Tuning a minibinder against ADP-ribosylation factor-like protein 3

The starting design is an 85-residue minibinder that lays one strand alongside a strand of its target, ADP-ribosylation factor-like protein 3, and rests two helices on the neighboring surface. All structures and binding effects here are computed predictions, not laboratory measurements.

Target sequence: MSIYVIDSADKKRFEETGLELSELIDEENLKGVPVLIFANKQDLATASPASEIAEGLNLHTYRDREWQIQACSAVSGEGVQDGMNWICNNIVNKKK

Starting binder: SVEEDLRELIRLYRLVRRRVRRLERMLRRGEYPVRRIEIRDEFGNTVTFFGSEGSEESLESQLRLAKLILKRSKQFVEEFRRENQ

Structure prediction before any mutation:
Amino acid sequence: MSIYVIDSADKKRFEETGLELSELIDEENLKGVPVLIFANKQDLATASPASEIAEGLNLHTYRDREWQIQACSAVSGEGVQDGMNWICNNIVNKKK
Amino acid sequence: SVEEDLRELIRLYRLVRRRVRRLERMLRRGEYPVRRIEIRDEFGNTVTFFGSEGSEESLESQLRLAKLILKRSKQFVEEFRRENQ
Repeated sequence: MSIYVIDSADKKRFEETGLELSELIDEENLKGVPVLIFANKQDLATASPASEIAEGLNLHTYRDREWQIQACSAVSGEGVQDGMNWICNNIVNKKK
Repeated sequence: SVEEDLRELIRLYRLVRRRVRRLERMLRRGEYPVRRIEIRDEFGNTVTFFGSEGSEESLESQLRLAKLILKRSKQFVEEFRRENQ
């Protein structure tokens, strides 16, 4: 399993981050591995919505694995439980 | 199996715990890297933080999030054990 945390307010780096993420995901040892992306800092007014981040990272092009983007905030704690539930459930439920 | 699932959940918990410990050490030492921070275990699991700048504030935000992730990961392990005893 892979967990990636990105800064939702750092729009200038979305293209760069997307390229780095694509390279990590394409590794042979990671074929079919569930990928969780936390879109952190959603408490900031300048944060991009998770849908815009998914587009900027080209996540919809990954057809051979389960992936999820989860909006979250370290300040409020929102989104962390939902994201962790998703990735942990992928470990125990969907491999059956 | 339940046993293999539990091992995988514990591996995730340990990986996040290593991330927290590394972030705490970096803050204590005043080390503020400007790029991503990646931790990978021997099974290929990864936890990667993409950082925007090298600042104490950025690292403190990452540590706060990592601690929340760690807490939920531990809770899930405990819940899984309870439900499968």

Binder Thr46, Thr48 and Phe50 form backbone hydrogen bonds with target Met1, Ile3 and Val5. The binder's first helix meets target Cys88, Ile91 and Val92, while its second covers target Phe38, Ala74, Val80 and Met84. Each variant mutates the baseline, the best binder so far.

Problem: Does Arg72Tyr+Phe76His+Phe80Leu improve complementarity? The original residues line the target helix from Gln81 to Val92.

Solution: No, predicted binding is about unchanged. His76 takes over the hydrogen bond to target Asn85, and Tyr72 adds target Val80, but Leu80 only grazes target Val92. Gains and losses may cancel.

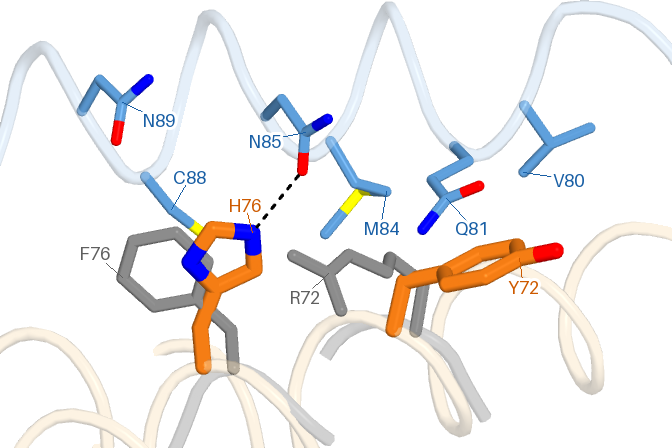
Phe76His+Arg72Tyr near target Val80, Asn85 and Cys88, with old side chains gray, new ones orange and target residues blue. The close-ups each come from a single predicted structure, whose polar contacts are dashed; the description keeps to bonds found in a majority of the models.

Problem: Is Leu9Met+Leu65Ala+Leu68Arg worth synthesizing for tighter binding? Leu9 touches target Cys88, Ile91 and Val92, while the other leucines share target Ala74.

Solution: Probably not; modelled binding is similar. Ala65 gives up most of its packing, but Arg68 hydrogen-bonds to the target backbone at Ala74 and Val75, possibly compensating.

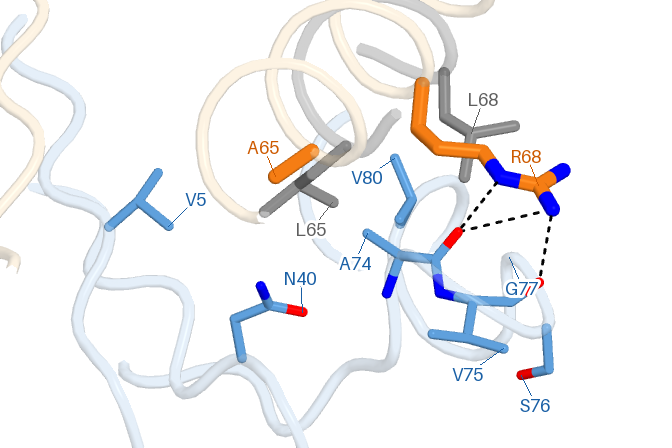
Leu68Arg+Leu65Ala near target Val5, Ala74 and Val75.

Problem: Is binding better after Asp5Ser+Arg72His+Phe76Tyr, or not? The old residues contact target Val92, Asn85 and Cys88, respectively.

Solution: Not better; the prediction hardly moves. Tyr76 gains a hydrogen bond to target Asn89 as position 72 loses its bond to target Asn85, perhaps an even trade.

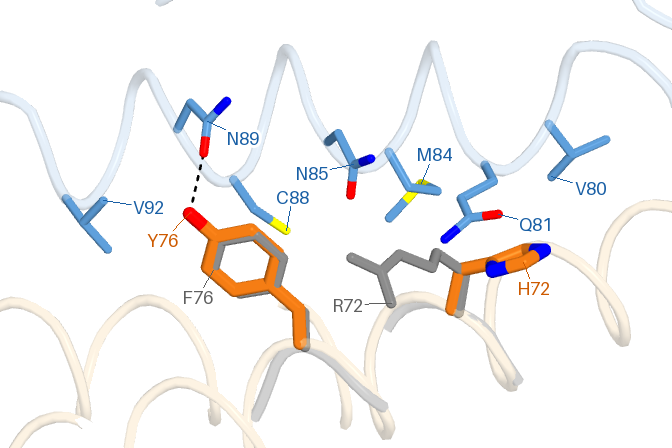
Phe76Tyr+Arg72His near target Met84, Asn85 and Asn89.

Problem: Does Glu31Arg+Ile69Met+Phe76Asn improve the fit? Glu31 has no lasting contact, Ile69 sits against target Phe38 and Met84, and Phe76 against target Cys88 and Asn89.

Solution: No, computed binding stays level. Met69 additionally reaches target Ile3, while the smaller Asn76 keeps only target Cys88.

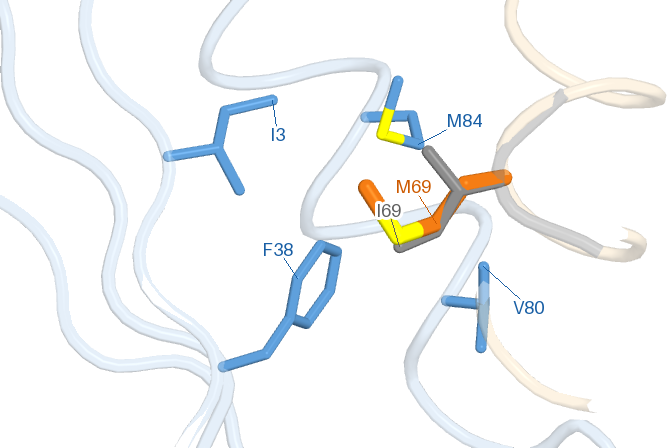
Ile69Met among target Ile3, Phe38 and Met84.

Problem: Is Val47Ile+Ser52Gly+Phe76Lys worth making? Val47 brushes target Ile3, Ser52 has no regular partner, and Phe76 covers target Cys88 and Asn89.

Solution: Probably not; expected binding is much the same. Ile47 settles against target Ile3. Lys76 hydrogen-bonds to target Asn85, but binder Arg72 loses that bond, suggesting little net gain.

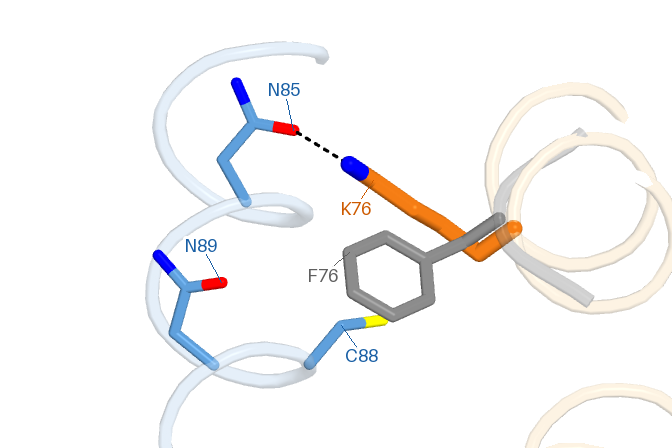
Phe76Lys near target Asn85, Cys88 and Asn89.

Problem: Is binding better after Thr48Asn+Ile69Arg+Phe76Ala? Thr48 pairs with the target strand, Ile69 contacts target Phe38 and Met84, and Phe76 meets target Cys88.

Solution: No, it is predicted to be far worse, with no reliable placement of the binder. Burying arginine's charge among hydrophobic residues is a plausible cause, though the other mutations may contribute.

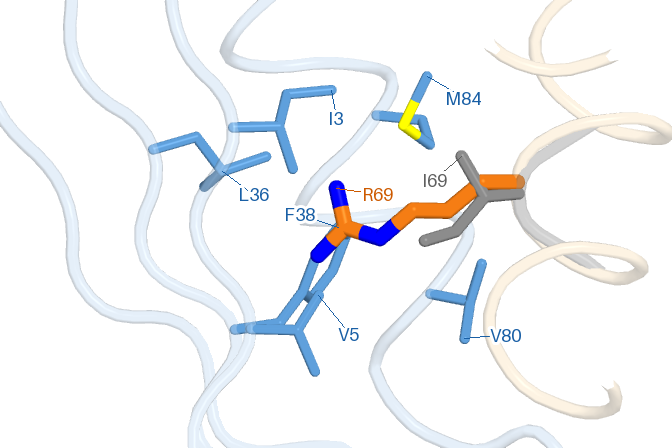
Ile69Arg, overlaid on the baseline pose, near target Ile3, Phe38 and Met84.

Problem: Does Phe49Met+Ser52Ala+Ile69Arg improve complementarity? Phe49 touches target Val5, Ser52 lacks a partner, and Ile69 faces target Phe38 and Met84.

Solution: No, predicted binding worsens sharply, and again no dependable complex emerges. Both variants share Arg69, strengthening the inference that this greasy patch rejects charge.

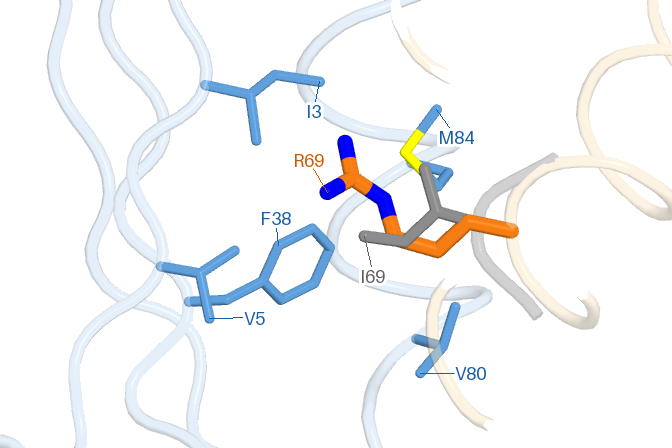
Ile69Arg, overlaid on the baseline pose, near target Val5, Phe38 and Val80.

Problem: Is Thr48Ile+Ser58Asp+Ile69Met worth synthesizing? Thr48 lies against target Tyr4, Ser58 makes no consistent contact, and Ile69 touches target Phe38 and Met84.

Solution: Yes, likely; predicted binding improves, and this becomes the baseline. Ile48 keeps the strand pairing and adds target Leu24, Met69 adds target Ile3, and Asp58 forms a salt bridge with target Lys41, despite nearby target Asp7. Wider hydrophobic contact and charge pairing probably help, but no mutation is tested alone.

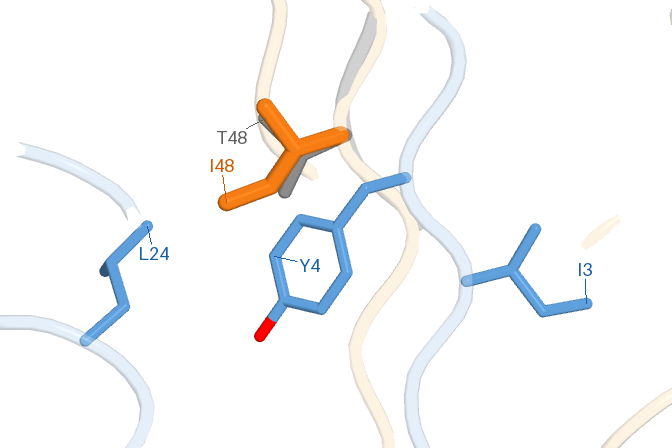
Thr48Ile near target Ile3, Tyr4 and Leu24.

Problem: Is binding better after Leu15Ala+Arg36Phe+Arg64Gln, or not? Leu15 grazes target Met1, Arg36 forms a salt bridge with target Glu20, and Arg64 touches target Ala74.

Solution: Not better; it is modelled as about equal. Phe36 leaves the interface and binder Thr46 loses its backbone bonds. The contacts do not explain why this costs so little.

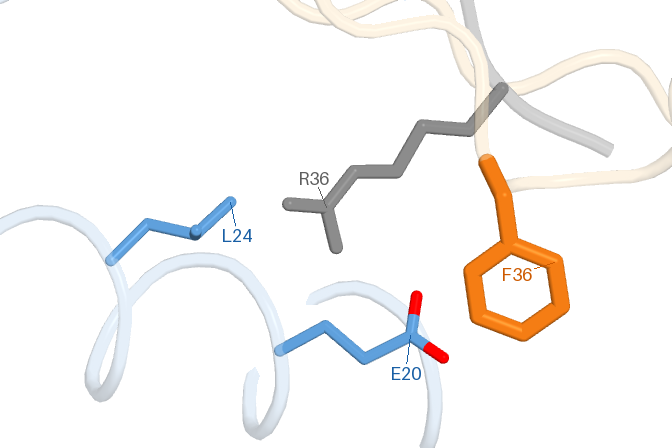
Arg36Phe with target Glu20 and Leu24.

Problem: Does Asn45Phe+Leu68Val+Phe80Leu improve the fit? Asn45 hydrogen-bonds to target Met1, Leu68 spans target Ala74 and Val80, and Phe80 meets target Val92.

Solution: No, computed binding worsens. Phe45 lacks that hydrogen bond, Val68 loses target Ala74, and Leu80 scarcely reaches target Val92. Small losses may be adding up.

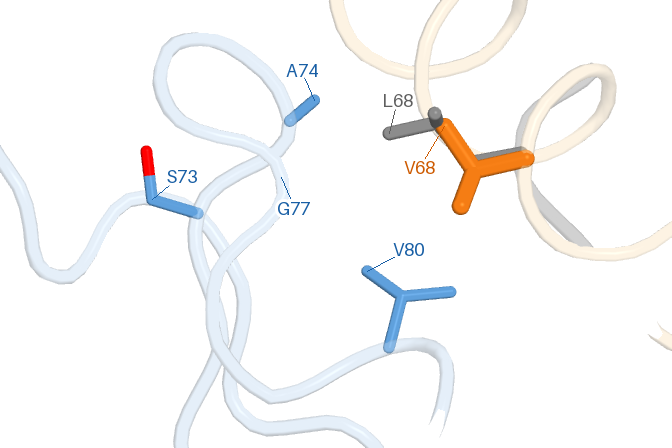
Leu68Val near target Ala74 and Val80.

Problem: Is Asp5Ala+Gly51Tyr+Phe76Leu worth making? Asp5 touches target Val92, Gly51 skims target Asp10 and Arg13, and Phe76 covers target Cys88 and Asn89.

Solution: Yes, likely; binding is predicted to improve, making this the baseline. Ala5 meets target Lys95, Tyr51 lies against target Arg13, and Leu76 contacts target Met84 and Cys88. The strand pairing also slips by one residue, so binder Val47 and Phe49 now supply the backbone bonds. Either the new packing or this shift could explain the gain.

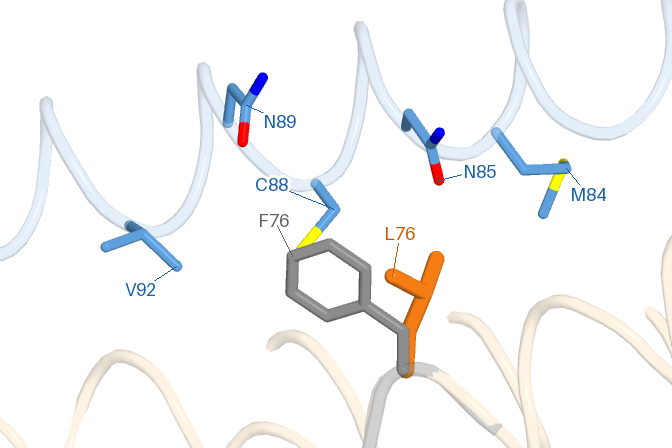
Phe76Leu near target Met84, Cys88 and Asn89.

Problem: Is binding better after Thr46Glu+Val47Ile+Phe50Pro? Thr46 touches target Met1, Val47 pairs with target Met1 and Ile3, and Phe50 brushes target Val5.

Solution: No, it is predicted to be worse. Glu46 takes over the pairing from position 47, and binder Phe49 loses its bond to target Ile3. Proline, which lacks a backbone hydrogen-bond donor, may unsettle the strand.

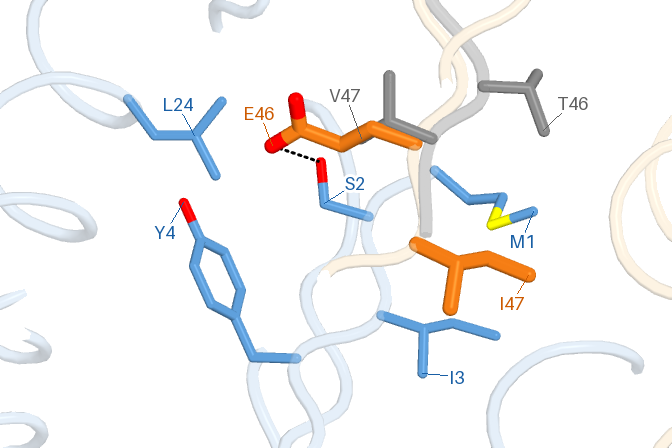
Thr46Glu+Val47Ile near target Met1, Ser2 and Ile3, with the old binder overlaid on the new pose.

Problem: Does Leu12Phe+Leu65Met+Arg72Ala improve complementarity? Leu12 touches target Met1 and Met84, Leu65 meets target Asn40 and Cys72, and Arg72 hydrogen-bonds to target Asn85.

Solution: No, modelled binding is far worse. Phe12 and Met65 touch more of the target, but Ala72 cannot make the hydrogen bond, and binder Asn45 loses its bond to target Met1. Crowding is possible, though the contacts alone do not explain so large a drop.

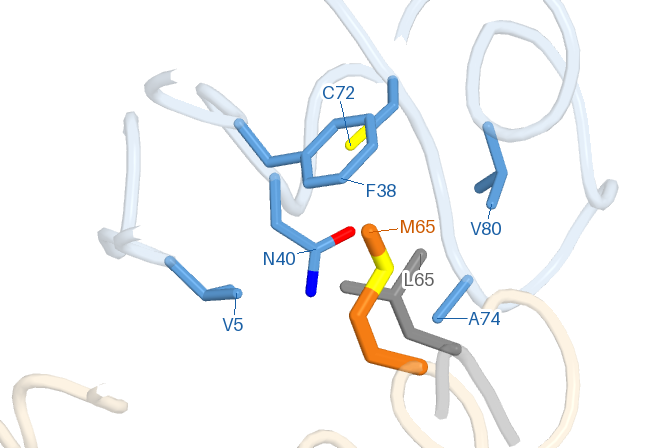
Leu65Met among target Phe38, Asn40 and Cys72.

Problem: Is Glu8Trp+Arg40Lys+Leu65Ser worth synthesizing? Glu8 rests on target Ile91 and Lys95, Arg40 pairs with target Glu27, and Leu65 contacts target Asn40 and Cys72.

Solution: No, it is expected to bind much worse. Trp8 adds target Met1, but Lys40 loses the salt bridge and the small, polar Ser65 touches only target Ala74. These losses, along with broken backbone bonds to target Met1, probably outweigh the gain.

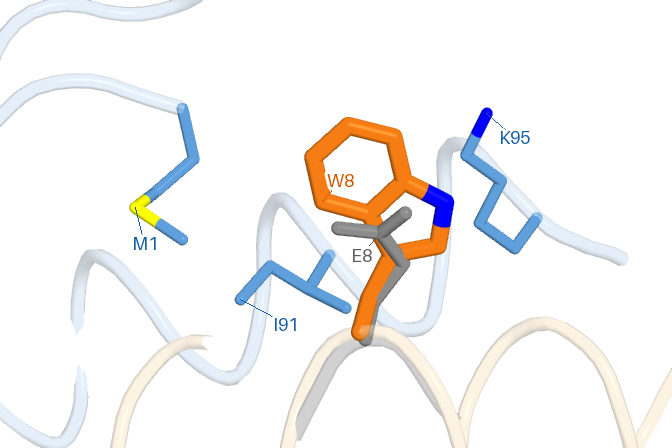
Glu8Trp near target Met1, Ile91 and Lys95.

Problem: Is binding better after Asn45Tyr+Phe49Met+Arg64Val, or not? Asn45 bonds to target Met1, Phe49 covers target Tyr4 and Leu24, and Arg64 hydrogen-bonds to target Ala74.

Solution: Not better; predicted binding holds about steady. Val64 loses its hydrogen bond, but Tyr45 and Met49 preserve both backbone pairing and packing, which may be what matters.

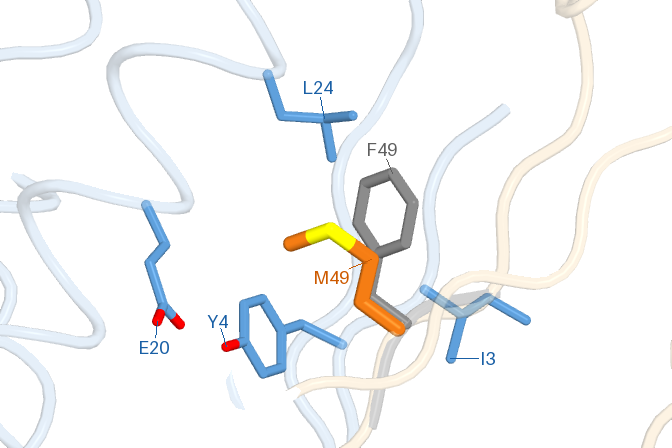
Phe49Met near target Ile3, Tyr4 and Leu24.

Problem: Does Ser61Tyr+Leu65Val+Leu68Asn improve the fit? Ser61 lightly touches target Asn40, Lys41 and Ala74, Leu65 meets target Asn40 and Cys72, and Leu68 contacts target Val80.

Solution: No, computed binding falls steeply. Tyr61 adds hydrogen bonds to target Asp43 and Ala74, but Val65 reaches only target Ala74, and polar Asn68 faces hydrophobic target Val80. The new bonds apparently cannot replace the leucines' packing.

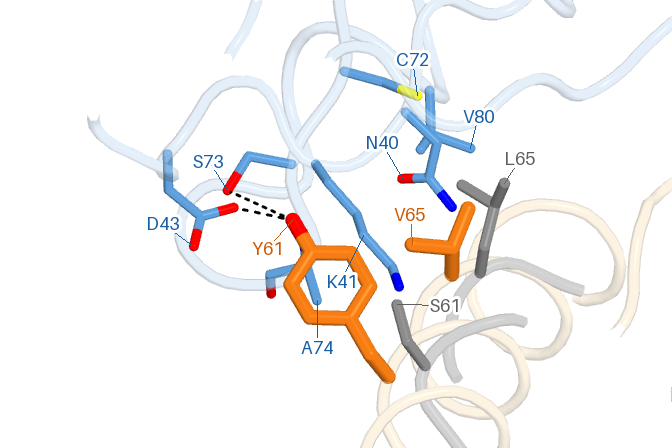
Ser61Tyr+Leu65Val near target Asn40, Asp43 and Ala74.

The best design carries Thr48Ile+Ser58Asp+Ile69Met and Asp5Ala+Gly51Tyr+Phe76Leu. It is predicted to bind far better than the start, with a confidently modelled interface.

Final binder: SVEEALRELIRLYRLVRRRVRRLERMLRRGEYPVRRIEIRDEFGNTVIFFYSEGSEEDLESQLRLAKLMLKRSKQLVEEFRRENQ

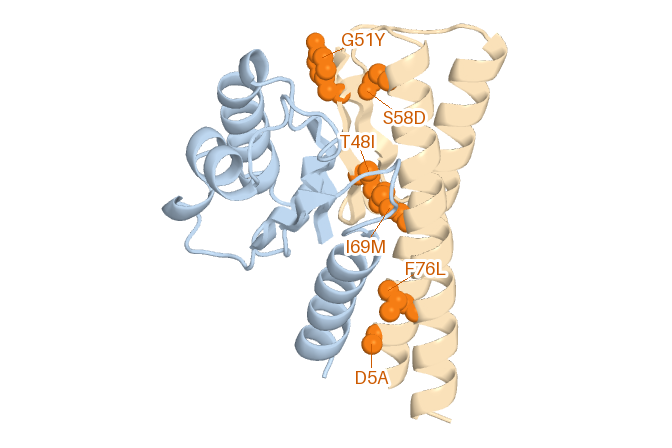
The final complex, with the target pale blue, the binder pale orange and mutated side chains as orange spheres.

For this target, the predictions favor a paired strand beside a hydrophobic helical face. Binder positions 47 and 49 hydrogen-bond to the target backbone, with phenylalanine or methionine at 49 covering target Tyr4 and Leu24. Binder Met69 suits the patch of target Ile3, Phe38 and Met84, supported by leucines at 65 and 68. Around the edge, the favored design pairs binder Arg40 with target Glu27, binder Asp58 with target Lys41, and binder Tyr51 with target Arg13. Binder position 76 accepts many side chains.

The predictions argue against arginine at binder position 69 and, less firmly, proline in the pairing strand. Replacing binder Leu65 looks risky, since it is tolerated only in the variant where Arg68 adds hydrogen bonds. Because the mutations come in groups, each of these preferences remains an inference.